Target, a nuclease-associated modular domain-containing protein from metagenomes (possibly a single domain of it): MGKRLTPAQRERLPKSDFACPARALGAGSYPINDPARVASAKAYYRRKDTKKCKGGKLRICRRAKKFGMLKKDYPGSAGWRKWCK

Starting design, a 90-residue minibinder: DDDDDYDELNENIPIHLREILDVPDYVLKLSNPPDRFYTLSKYAESILKRYGYSEDRIDEFLEILAIRMLVSFFDDDPDPPFPEFRKLLK

Structure prediction before any mutation:
Amino acid sequence: MGKRLTPAQRERLPKSDFACPARALGAGSYPINDPARVASAKAYYRRKDTKKCKGGKLRICRRAKKFGMLKKDYPGSAGWRKWCK
Amino acid sequence: DDDDDYDELNENIPIHLREILDVPDYVLKLSNPPDRFYTLSKYAESILKRYGYSEDRIDEFLEILAIRMLVSFFDDDPDPPFPEFRKLLK
């Protein structure tokens, strides 16, 4: 069963597990700690009305590559390769 | 604010494909949490390919699926540091 990350669990995640790490106390934005979160981060990052940060797209794409989401056999990989060029 | 960006995403999906998005509740009972996104994504992709959808349309659908899974099956409440997600829940 998938459970939402609590605020405490989000604060314990390393800064590298966020596309937009926090500069101060508190959790970052757009968690990328698993493939579902990485896909969600991409979806939000492509929306016109969402707040973005410097380097956020790169961090999402690097994590997607680490999880194998750009590989031919992964569902939606063509879209990942196109977006992450 | 009564605007719901989630509804805007749904307006671009044919009704038969919305049934794929509505099925995830019972699929969550069959899959462990780390594998649910992969399993649903493979299933949806195979159906969309069978109906002849382009890679761009499939990519759009899988993005909407990812958002709906976070709203519907993985998150009960919006996370305060994630305000864009809260807009999708209204």

The target offers a helical face where P35, A36, A39, A43 and Y44 lie among basic R37, K42 and R46. Nearby are its N-terminal loop, a loop containing P75, and a helix bearing A78 and K82. The binder approaches mainly through helices 4 and 5. All structures and binding outcomes here are computed, not measured.

## Round 1: S41L+D59N

Binder S41, in helix 4, rests against target P75, while D59, in helix 5, forms salt bridges with target K42 and R46. The variant's predicted interaction is weaker than that of the parent, the best design so far. No reliable pose emerges. Removing a charge that faces basic residues is a plausible cause, but this round cannot separate the swaps.

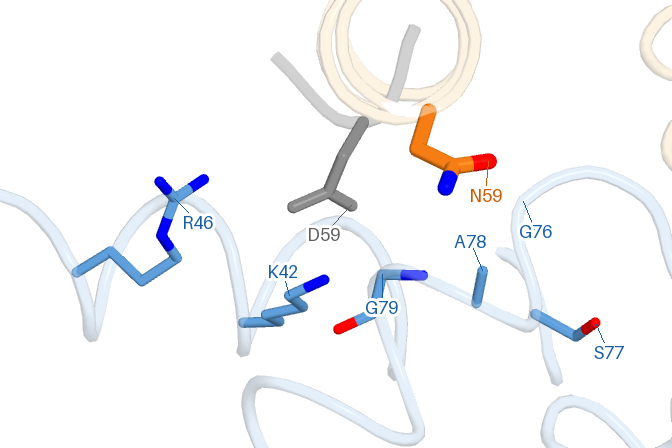
D59N near target K42, R46 and G79, with the old side chain gray, the new one orange and target residues blue. Dashes in these pictures mark polar contacts in a single prediction; the description keeps to bonds found in a majority of the models.

## Round 2: D5L+F74Y

Binder D5, in helix 1, has no stable contact; F74, in helix 5, makes a backbone hydrogen bond with target R4. The variant is expected to bind more strongly and becomes the parent. The tyrosine hydrogen-bonds to the backbone of target G2 and lies against K3 and R37, while the leucine stays unengaged. An aromatic ring with a polar tip may suit this edge, though neither swap is tested alone.

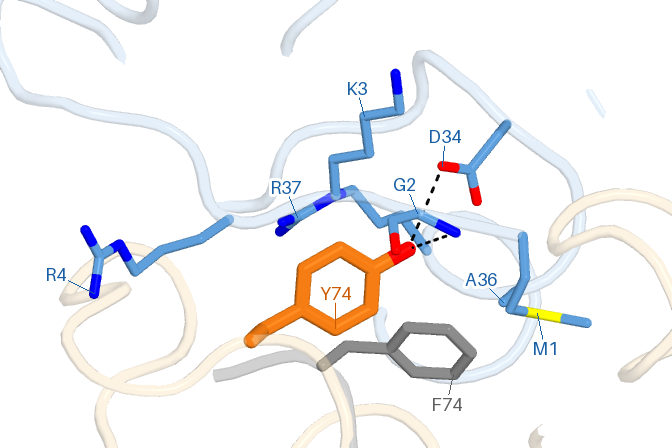
F74Y beside target G2, K3, R4 and R37.

## Round 3: L70I

Binder L70, in helix 5, leans on target R37. The swap seems to help predicted binding and is kept. Isoleucine holds the same contact, and binder D75, D76 and D79 gain hydrogen bonds to target R4, L5 and Y30 respectively. The branched side chain may seat the helix so that the following loop fits better.

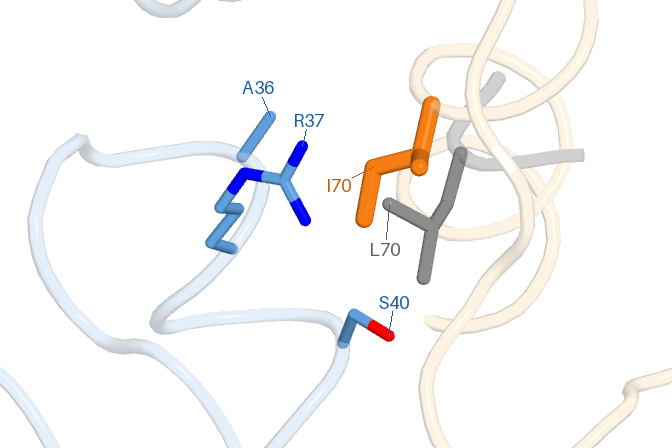
L70I with target A36, R37 and S40.

## Round 4: E55D+M69F

In binder helix 5, E55 grazes target A78 and M69 grazes target A36. This variant is a keeper, modelled to bind better. Both new residues sit more firmly against those alanines, and binder I67 gains contact with target A43. Small alanines probably leave room for close approach by a short side chain or a flat ring; the credit belongs to the pair.

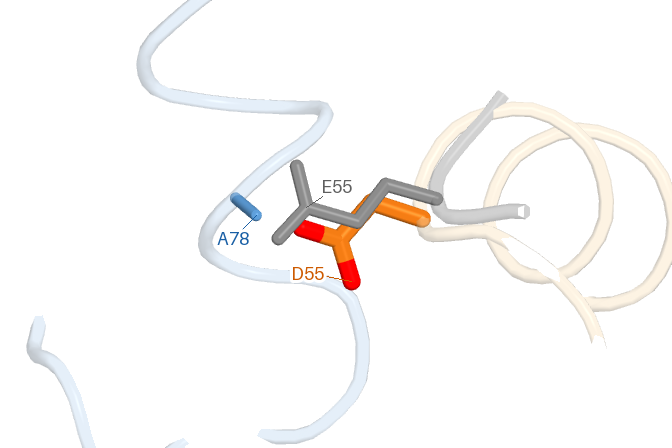
E55D next to target A78.

## Round 5: D56Y+Y74A

Binder D56, in helix 5, pairs with target K82. Binder Y74 now hydrogen-bonds to target D34 and touches G2, K3, A36 and R37. The variant is predicted to be a worse binder than the parent and is dropped. The new tyrosine finds no partner, the alanine only brushes target R4, and the pose shifts. Losing the salt bridge, the ring or both could explain it.

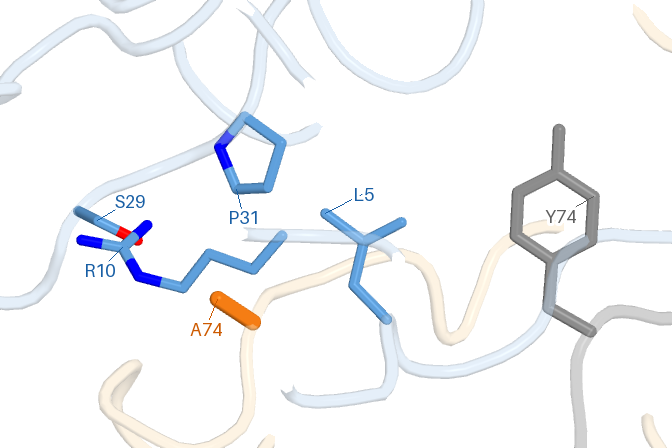
Y74A, with the old binder laid onto the new pose, near target L5, R10, S29 and P31.

## Round 6: S41L

Binder S41 touches target P75. Changing it alone seems to do nothing for predicted binding, so the parent stays. Leucine keeps the proline contact, while binder K42 loses its hydrogen bond to the backbone of target D73. This tolerance points to D59N as the likelier problem in round 1, although the parent was different then.

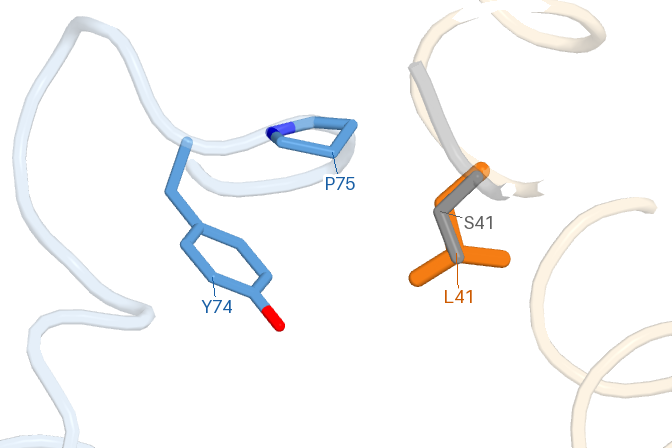
S41L beside target Y74 and P75.

## Round 7: K42T

Binder K42, in helix 4, reaches the backbone of target D73 and lies along P75. The modelled interaction keeps the parent's strength, and the swap is not retained. Threonine loses the hydrogen bond and only skims P75. The lysine's contacts apparently contribute little, perhaps because water competes for them.

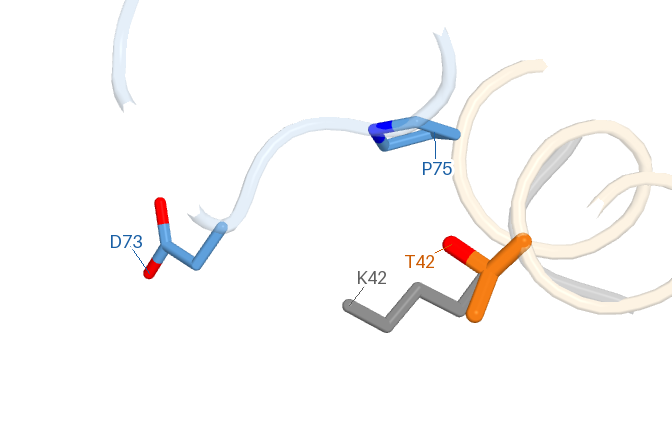
K42T near target D73 and P75.

## Round 8: L5I+S41L

Binder L5 makes no lasting contact, and S41 meets target P75. The variant will presumably bind on par with the parent, which stays. Isoleucine is likewise unengaged, and L41 behaves as in round 6. Exchanging similar side chains away from the interface would be expected to matter little.

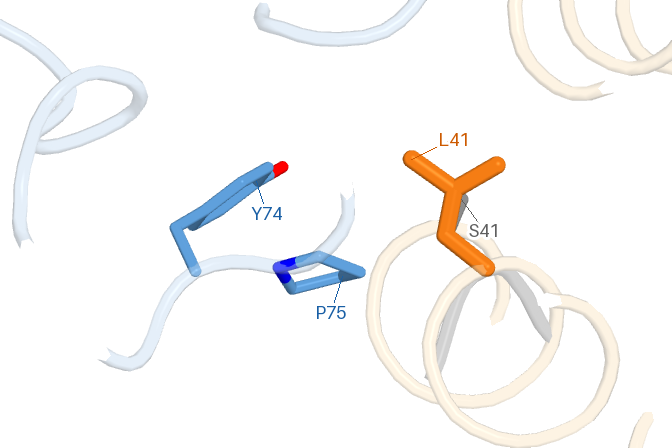
S41L against target Y74 and P75.

## Round 9: D75G

Binder D75, in the loop after helix 5, makes a backbone hydrogen bond to target R4. The swap seems not to matter for computed binding and is left behind. Glycine keeps only a glancing contact with that arginine, while binder L88 picks up target R47. The aspartate appears dispensable.

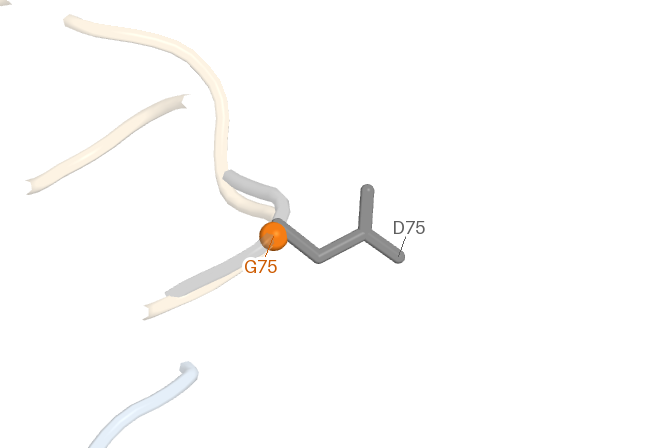
D75G, with no target residue close enough to be drawn.

## Round 10: L5G+E45A+D56S+P78D

Binder L5 is unengaged; E45, in helix 4, touches target P75 and hydrogen-bonds to the G76 backbone; D56 pairs with target K82; and loop residue P78 rests on target Y44. This variant is dropped, with weaker predicted binding. Only a faint contact between the alanine and target P75 survives at these positions, and binder D59 loses its bridge to target R46. The losses may add up, so no single swap takes the blame.

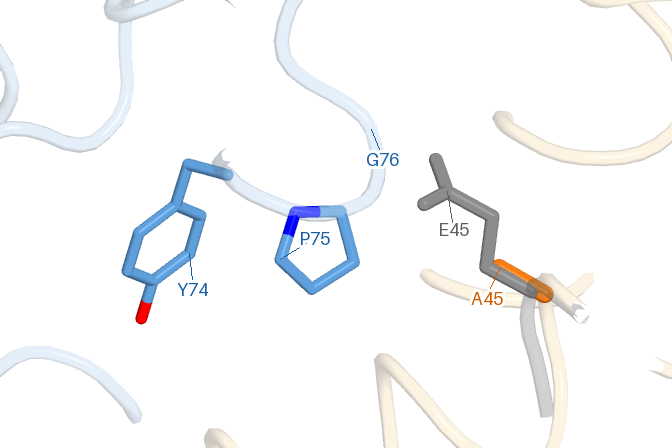
E45A near target Y74, P75 and G76.

## Round 11: L30V+S41L+R50K+L62F

Binder loop residue L30 brushes target M1, and R50, in helix 4, has no regular partner. S41 and helix 5 residue L62 both touch target P75. The variant is predicted to be a better binder, and all four swaps carry forward. F62 covers target P75 and G76, L41 stays on P75, and V30 and K50 are unengaged. Since S41L alone was neutral, the broader ring is a reasonable explanation, though it is not isolated.

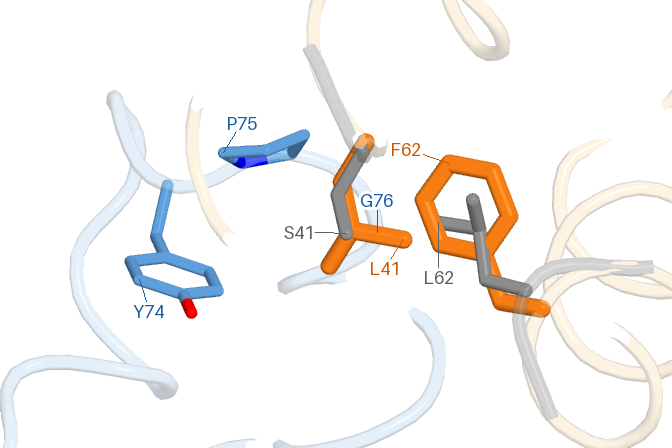
L62F and S41L with target Y74, P75 and G76.

## Round 12: Y51N

Binder Y51, in helix 4, has no consistent contact with the target. The change appears to leave predicted binding as it is and is not adopted. Asparagine makes no contact either, so the target probably does not sense this position.

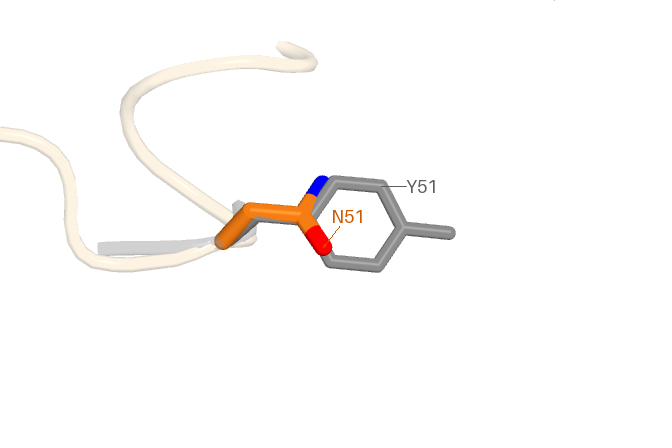
Y51N, with no target residue near enough to show.

## Round 13: D2V+D25K+D55E+D76N

Binder D2, in helix 1, touches target R47 but sits near the like charge of D49; D25, in helix 3, is unengaged; and D55 meets target A78. Binder loop residue D76 pairs with target R37, touches R4 and hydrogen-bonds to the L5 backbone. The computed interaction loses strength, so the parent stays. V2, K25 and N76 hold no contacts, and E55 only grazes target A78. Binder D3 and D77 gain bridges to target R47 and R37, apparently without compensating. Losing D76 is a likely contributor, as is shedding negative charge against a basic target.

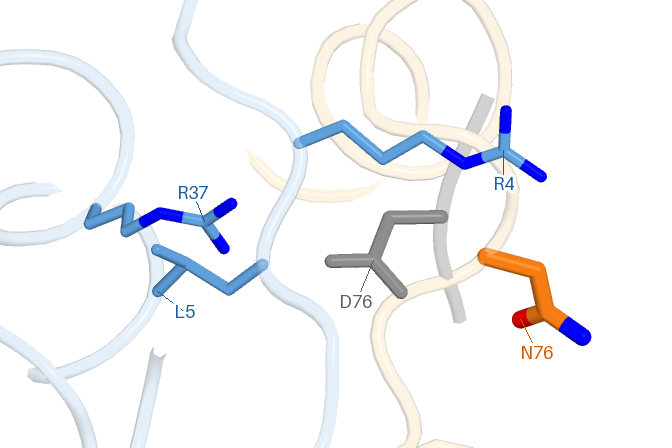
D76N beside target R4, L5 and R37.

## Round 14: Y26E

Binder Y26, in helix 3, does not engage the target. The variant is expected to match the parent and is not kept. Glutamate also finds no partner, suggesting that extra negative charge achieves little away from the interface.

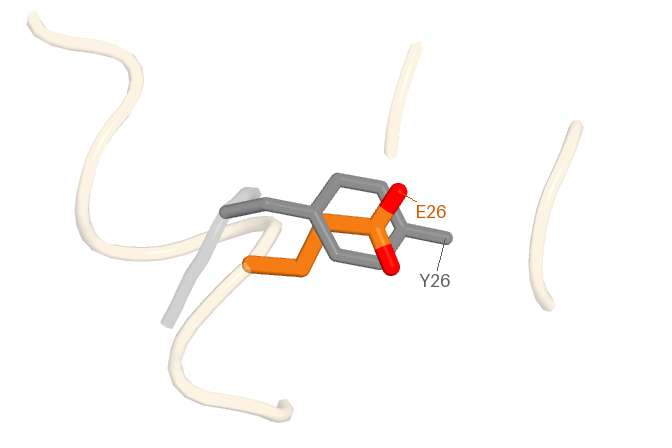
Y26E, with no target residue within drawing range.

## Round 15: Y38H+K42A

In binder helix 4, Y38 lies against target Y74 and P75, and K42 against P75. The pair seems to make no difference to modelled binding, and the parent stands. Histidine keeps the tyrosine's contacts, alanine just reaches the proline, and binder P83 gains target R47. A smaller ring apparently suffices, and the lysine again looks optional.

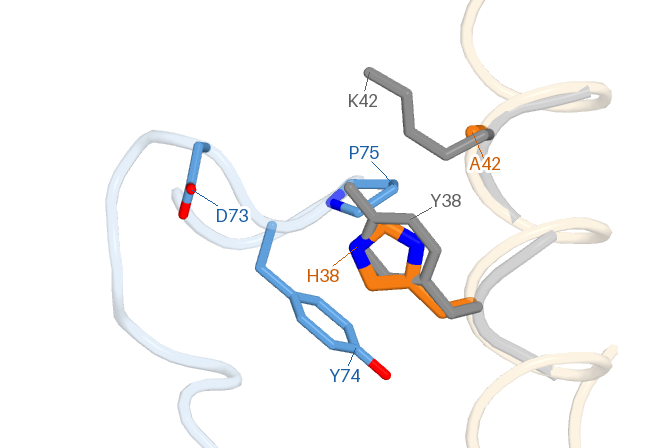
Y38H and K42A near target D73, Y74 and P75.

## Round 16: E60L

Binder E60, in helix 5, has no persistent target contact. This swap is a keeper, predicted to bind better. Leucine only brushes target R46, whose salt bridge passes from binder D59 to D3. Binder D3 also meets target R47, and D1 pairs with target K48. The leucine's own contact hardly explains the gain; it may let the acidic N-terminus settle closer.

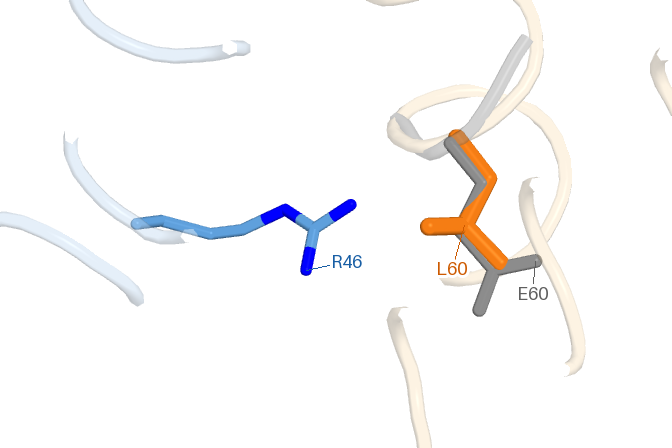
E60L next to target R46.

## The resulting design

The best design overall comes from round 16 and carries D5L+L30V+S41L+R50K+E55D+E60L+L62F+M69F+L70I+F74Y. Its interface is confidently modelled, and its predicted binding is far better than the starting design's.

Final sequence: DDDDLYDELNENIPIHLREILDVPDYVLKVSNPPDRFYTLLKYAESILKKYGYSDDRIDLFFEILAIRFIVSFYDDDPDPPFPEFRKLLK

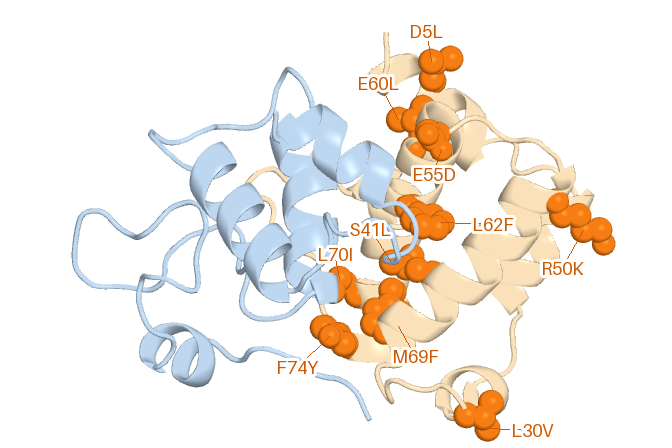
The final complex, target pale blue and binder pale orange, with side chains that differ from the start as orange spheres.

## What this target wants

The predictions favor a nonpolar center surrounded by acidic side chains. Binder F37, A66, I67, F69 and I70 cover the target's helical face from P35 to Y44, with isoleucine preferred over leucine at 70. Binder Y38, L41 and F62 gather around target P75, while binder Y74 offers a ring and a hydrogen bond near target D34 and R37. Of the retained swaps, only L70I and E60L show a predicted gain on their own.

Around that center, the models pair binder D56 with target K82, D59 and E63 with target K42, D76 with target R37, and D79 with target R10. The binder's N-terminal aspartates meet target R46, R47 and K48.

The predictions argue against removing the acids at binder 56, 59 or 76, or shrinking binder 45 or 74, though each warning comes from combined swaps. Binder positions 26, 38, 42, 51 and 75 tolerate the replacements tried, with no predicted gain.